The binder covers a largely helical patch on a polysaccharide pyruvyl transferase domain-containing protein from Candidatus Gottesmanbacteria. Leucines, tyrosines and a methionine line this surface, along with acidic loop residues and lysines. All structures and outcomes here are model predictions, and experiments might tell a different story.

Target sequence: MKKIIYCLGNEVVDIDSLPLKMMPYLSKKFPQINFLPFDPTESTETGNKMIFLDTVFGIKKIKLITDLKNLSLSPRNSVHDYDLPLYLGLMLKLKKIKEFTVIGLPVNYPLKKALKEVSPYIKDI

The starting design, a 65-residue minibinder: SPETIDELFLRLFAELDAALRRAREAGDVPATRHFLKPRRFVLRQAAESEAASGRSGELVARLLQ

Backbone model:
């Protein structure tokens, strides 16, 4: 059974599109992992541990986030800042997931740099 | 004391309604439309939570007041 990494973003809003832009390259590099787009406002996905790839405001380098408090440090000026923390907060409270990992990408991070630097984090999951 | 499930739904819905109100007052139509999606998601989850616990719409009614 392939592991799944849920990739967040909005292709219409370019600043939020980095995880979606990375998907075809990551799928080729890690054919043992299923990279799926994810909409936290429409999803019915559940599981013991869920892994996400998402752009996170306020970080300077790629970071693993496993605590909801560290995810909610993003500013609330963007509509997308509410979606994943809200989804995870609800799913954890409802016990529909037990734990999560967000592979956080800095805002405005170059695609080539992200692909290179994310690889060690993906190998270790 | 820890936040109950119902208190979480009420807080999240109130935060989304406040965000919707701010977007509407600013005339920001795209933001107004954007907050409707997570609002609908919260309502769906609240309805599912009530059905699982055998309750019949009390929480959803409180959310929509």

Each candidate is made from the incumbent, the best design so far, and compared with it.

Problem: What does F41S, in the binder's second helix, do?

Solution: Predicted binding is far weaker. Binder Phe41 lies against target Thr41, Leu86, Tyr87, Leu90 and Met91, whereas the serine version cannot be placed reliably on the target. A small polar group probably leaves this greasy surface unfilled.

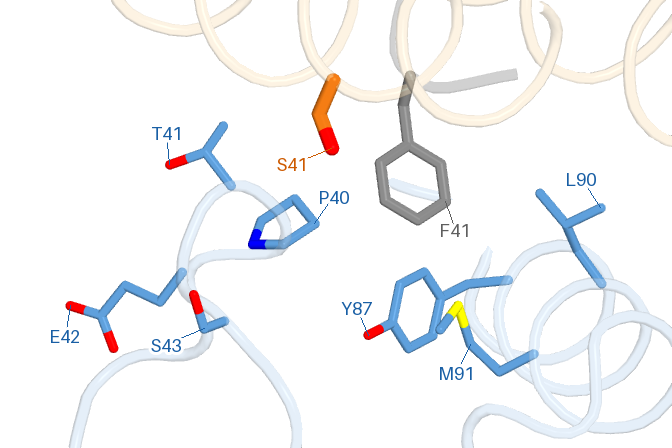
F41S near target Thr41, Tyr87, Leu90 and Met91, with the old side chain gray, the new one orange and target residues blue. Throughout, dashed lines are the polar contacts of just the one model drawn; the text follows the consensus of the predictions, so the two can differ.

Problem: How do F35N and E48Q, both in the second helix, fare together?

Solution: By the model, this candidate is much less likely to bind. Binder Asn35 gives up the ring's packing against target Val79 and Tyr82, and Gln48 offers target Lys96 a hydrogen bond in place of a salt bridge. The binder shifts, losing its bridges to target Asp39 and Glu42. Either edit could be responsible.

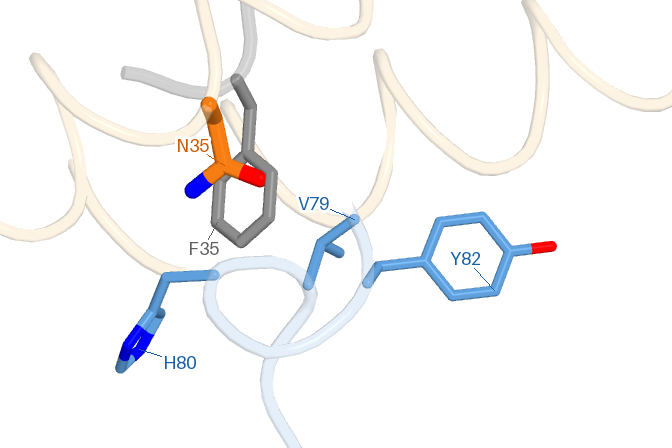
F35N beside target Val79, His80 and Tyr82.

Problem: What follows from E3S, in the binder's opening loop?

Solution: Predicted binding weakens. Binder Glu3 has a backbone hydrogen bond with target Lys93, while serine makes no lasting contact. Binder Ile5 and Leu12 also leave target Lys93 and Leu90, respectively, so the edit may unsettle the start of the first helix.

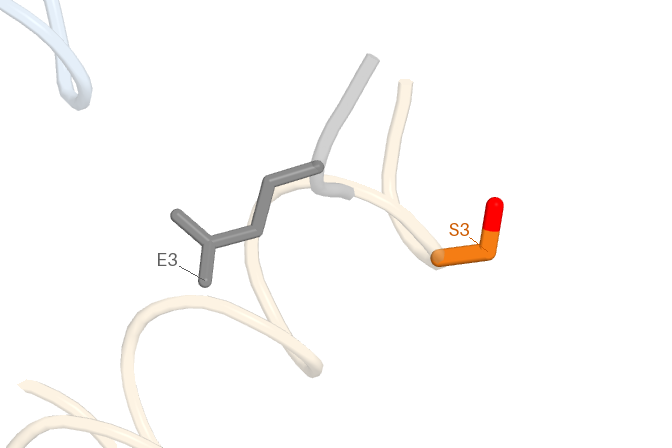
E3S, with the old binder laid onto the new pose and no target residue close enough to draw.

Problem: Suppose the second helix takes V42F. What happens?

Solution: Binding becomes far less likely in the model. Binder Val42 rests on target Leu86, and with phenylalanine no dependable arrangement of the complex emerges. The ring is plausibly too bulky for the space.

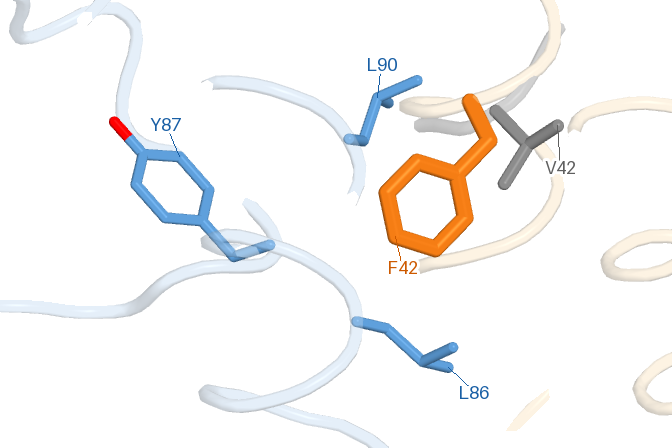
V42F with target Leu86, Tyr87 and Leu90.

Problem: What does A19H, in the first helix, do?

Solution: Predicted binding is stronger, and this candidate becomes the incumbent. Binder Ala19 only grazes target Tyr82, whereas histidine is long enough to settle against it. That added ring contact seems to outweigh the loss of packing between binder Phe41 and target Leu90.

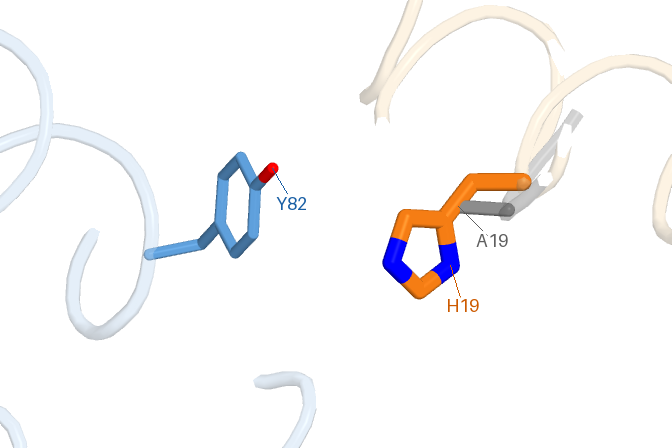
A19H next to target Tyr82.

Problem: How does L16F in the first helix combine with L43V in the second?

Solution: The pair is much less likely to bind, by the model. Binder residue 16 touches target Tyr82 and Leu86 either way, residue 43 has no stable target contact in either form, and binder Phe41 regains target Leu90. These contacts do not explain the drop.

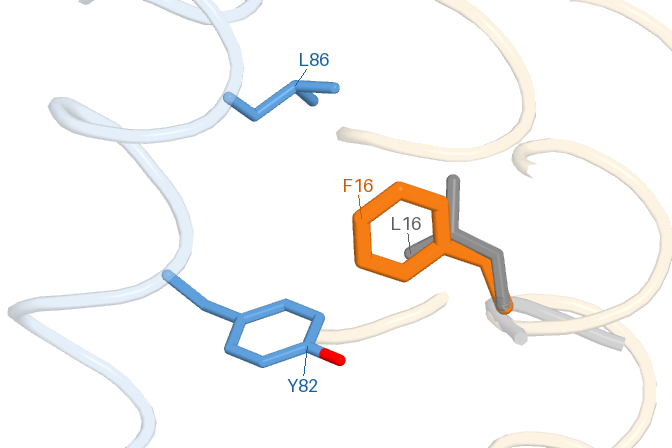
L16F beside target Tyr82 and Leu86.

Problem: What is the effect of Q45R, in the second helix?

Solution: Modelled binding falls sharply. Binder Gln45 lies against target Leu90 and Met91 and hydrogen-bonds to Lys96; arginine keeps only Met91. The salt bridge from binder Glu48 to target Lys96 also disappears, suggesting that a positive charge is unwelcome beside that lysine.

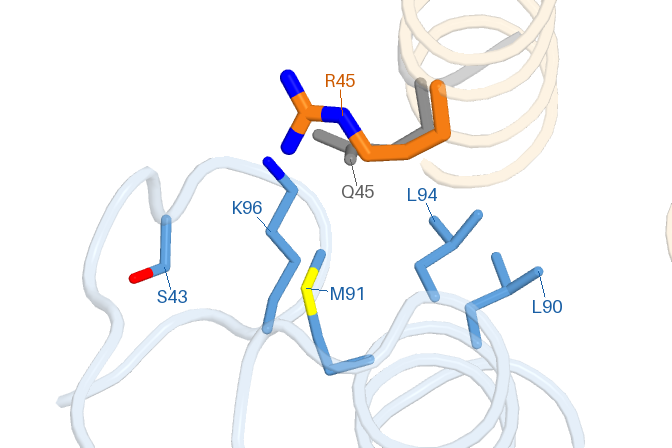
Q45R among target Leu90, Met91, Leu94 and Lys96.

Problem: E15K reverses a charge on the first helix. With what result?

Solution: Predicted binding is much weaker. Binder Glu15 merely brushes target Tyr82, while lysine forms a salt bridge with target Asp83. But the binder moves, and its Ile5, Leu16 and His19 lose target Leu94, Leu86 and Tyr82, respectively. The new charge pair apparently costs more in packing than it returns.

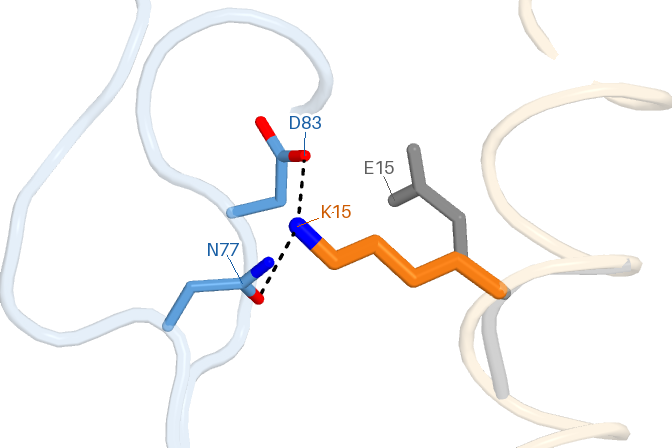
E15K near target Asn77 and Asp83, with the old binder laid onto the new pose.

Problem: What comes of P38E with S49A, both in the second helix?

Solution: The model makes this candidate less likely to bind. Binder Pro38 sits against target Thr41; glutamate instead meets target Asp83, where the two negative charges probably repel. Binder Leu8 and Leu16 lose packing too. Binder residue 49 hardly reaches target Leu94 in either form, though its share is not isolated.

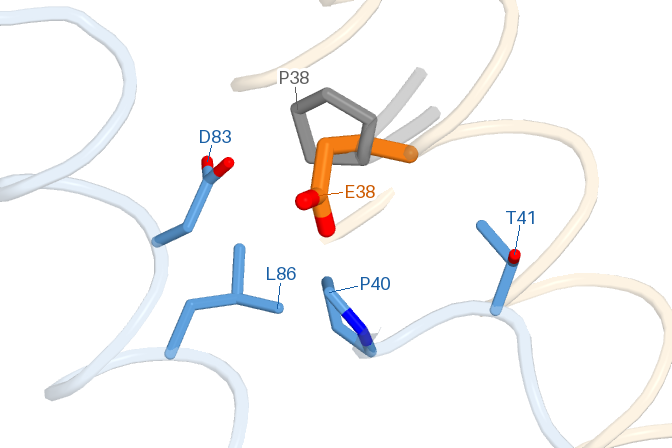
P38E with target Pro40, Thr41, Asp83 and Leu86.

Problem: What does L16F do alone?

Solution: Predicted binding is weaker. The ring keeps leucine's partners, target Tyr82 and Leu86, but binder Glu3 loses its backbone hydrogen bond with target Lys93. Extra bulk may nudge the first helix. The earlier pair fell further, which suggests that L43V adds a cost, at least alongside L16F.

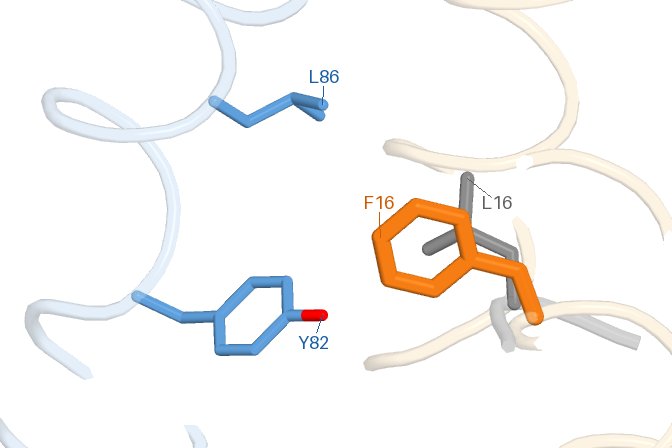
L16F as a single edit, with target Tyr82 and Leu86.

Problem: How does the design respond to K37S, in the second helix?

Solution: Predicted binding is about the same, and the incumbent stays. Serine keeps target Thr41 but gives up lysine's salt bridge to target Asp39 and contact with Glu42. New contacts, including those of binder Glu15 and Pro38 with target Tyr82, may compensate.

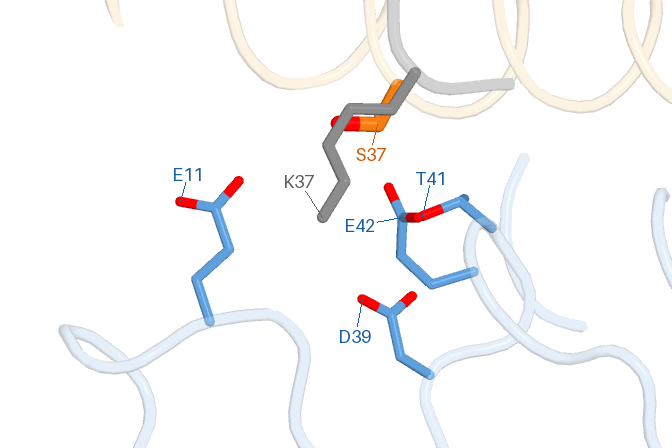
K37S near target Asp39, Thr41 and Glu42.

Problem: What happens with F9W in the first helix and F41M in the second?

Solution: This candidate is far less likely to bind, by the model, which finds no convincing placement for it. In the incumbent, Phe9 covers target Leu90 and Leu94, and Phe41 covers target Thr41, Leu86, Tyr87 and Met91. Both replacements are hydrophobic, so shape probably matters, although neither edit can be singled out.

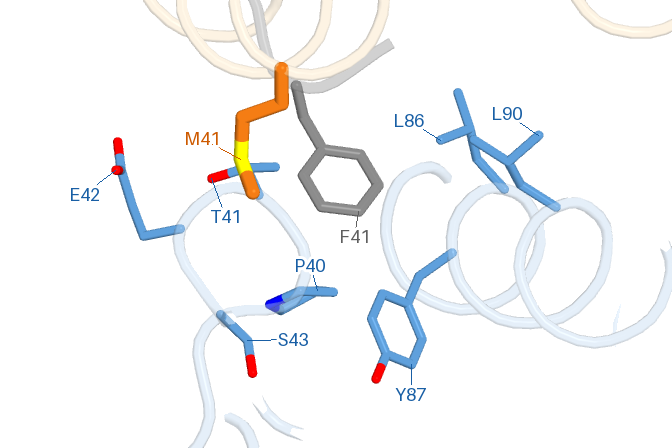
F41M near target Thr41, Leu86, Tyr87 and Leu90, with the candidate laid onto the earlier design's pose.

Problem: Take F9E and E15Q, both in the first helix. How do they fare?

Solution: Expected binding drops steeply. Binder Glu9 keeps target Leu90 but loses Leu94, and Gln15 trades a faint touch on target Tyr82 for a hydrogen bond to Asp83. The binder shifts, taking its His19 off target Tyr82. A charge among leucines is likely costly, but the lost packing also recalls E15K, so both edits are suspects.

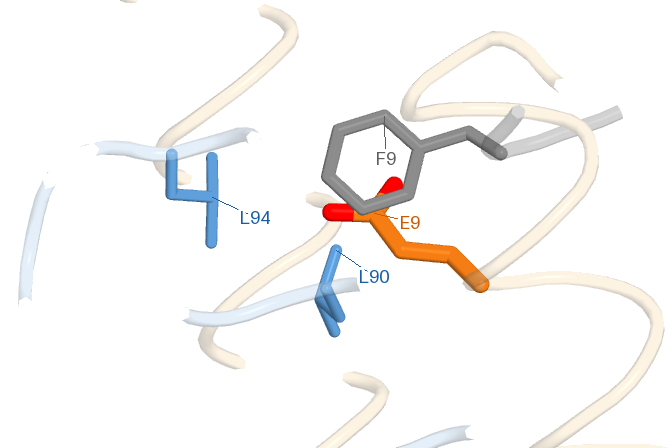
F9E beside target Leu90 and Leu94.

Problem: What about K37Q, in the second helix?

Solution: Predicted binding is far weaker. Like serine, glutamine keeps target Thr41 and loses Asp39 and Glu42, so the missing salt bridge alone cannot be the reason. Here binder Pro38 and Phe41 also leave target Thr41, and binder Glu3 releases target Lys93. These wider losses may make the difference.

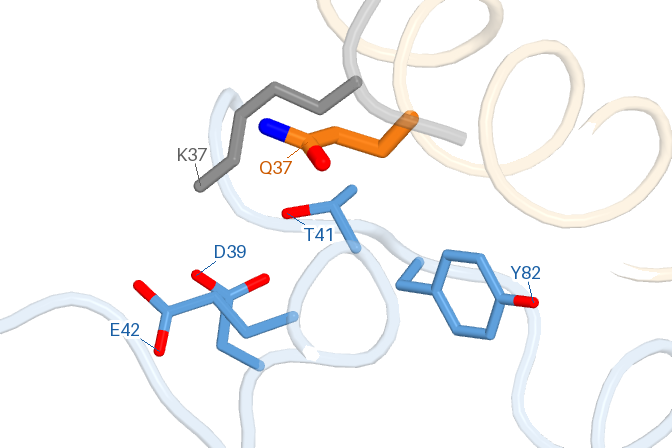
K37Q with target Asp39, Thr41, Glu42 and Tyr82.

Problem: L8R puts a charge on the first helix. With what result?

Solution: By the model, the candidate is more likely to bind, and it takes over as incumbent. Binder Leu8 leans on target Leu90 and Lys93. Arginine stays against Lys93 and hydrogen-bonds to the backbone of target Gly89, a bond that presumably outweighs bringing two positive charges close.

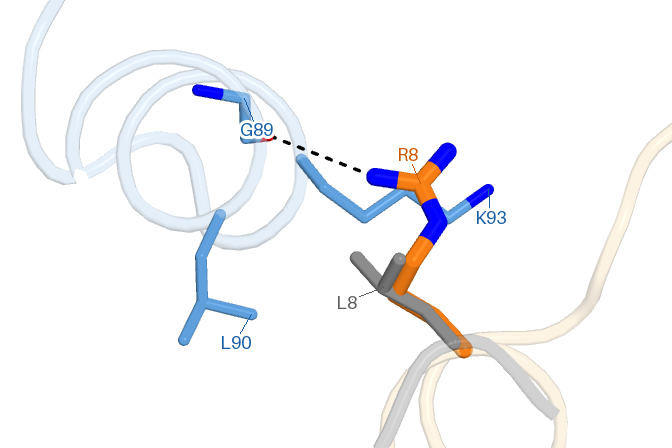
L8R near target Gly89, Leu90 and Lys93.

Problem: What comes of P38V with S49A, in the second helix?

Solution: Predicted binding strengthens, and both edits are kept. Binder residue 38 exchanges target Thr41 and Tyr82 for Leu86, a natural partner for valine, while residue 49 still only skims target Leu94. Binder Glu15 and His34 gain hydrogen bonds with target Tyr82, the latter to its backbone. Since S49A also accompanied P38E, valine is the likelier cause, but neither edit is tested alone.

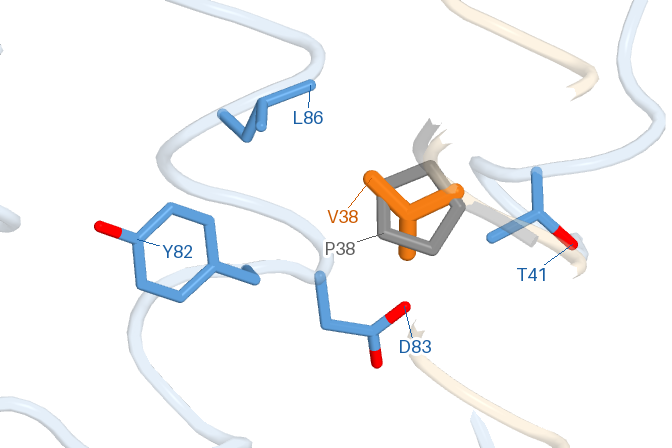
P38V among target Thr41, Tyr82, Asp83 and Leu86.

The best design overall carries L8R, A19H, P38V and S49A. Its interface is modelled with confidence, and its predicted binding is far stronger than the starting design's.

Final sequence: SPETIDERFLRLFAELDAHLRRAREAGDVPATRHFLKVRRFVLRQAAEAEAASGRSGELVARLLQ

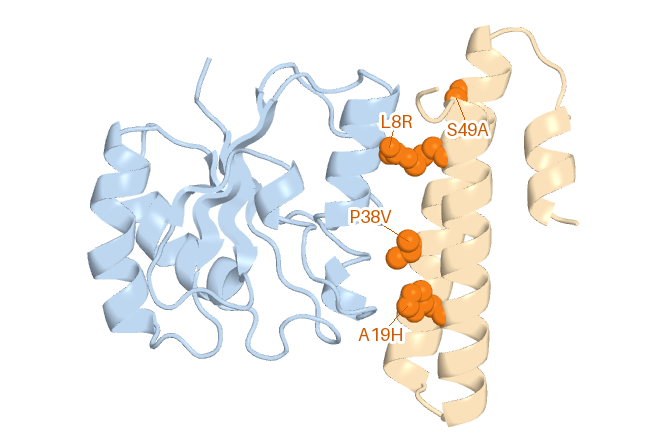
The whole final complex, with the target pale blue, the binder pale orange and side chains that differ from the start as orange spheres.

What, then, does this target want? The predictions favor well-fitted hydrophobic side chains over target Leu86, Tyr87, Leu90, Met91 and Leu94: phenylalanine at binder positions 9 and 41, and compact valine at 38 and 42. Around target Tyr82 they favor binder Leu16, His19 and Phe35. The evidence for positions 9, 35 and 38 comes only from paired edits.

Among polar contacts, the predictions favor binder Arg8 reaching the backbone of target Gly89, binder Glu3 by target Lys93, and binder Gln45 and Glu48 engaging target Lys96. Binder position 37 accepts lysine or serine, but glutamine fares badly.

They argue against shrinking binder Phe41 to a small polar residue, putting phenylalanine at 16 or 42, placing arginine at 45 and, less certainly, placing an acid at 9 or 38. Charge alone is a poor guide: a new salt bridge can accompany weaker predicted binding when the binder shifts and sheds its packing.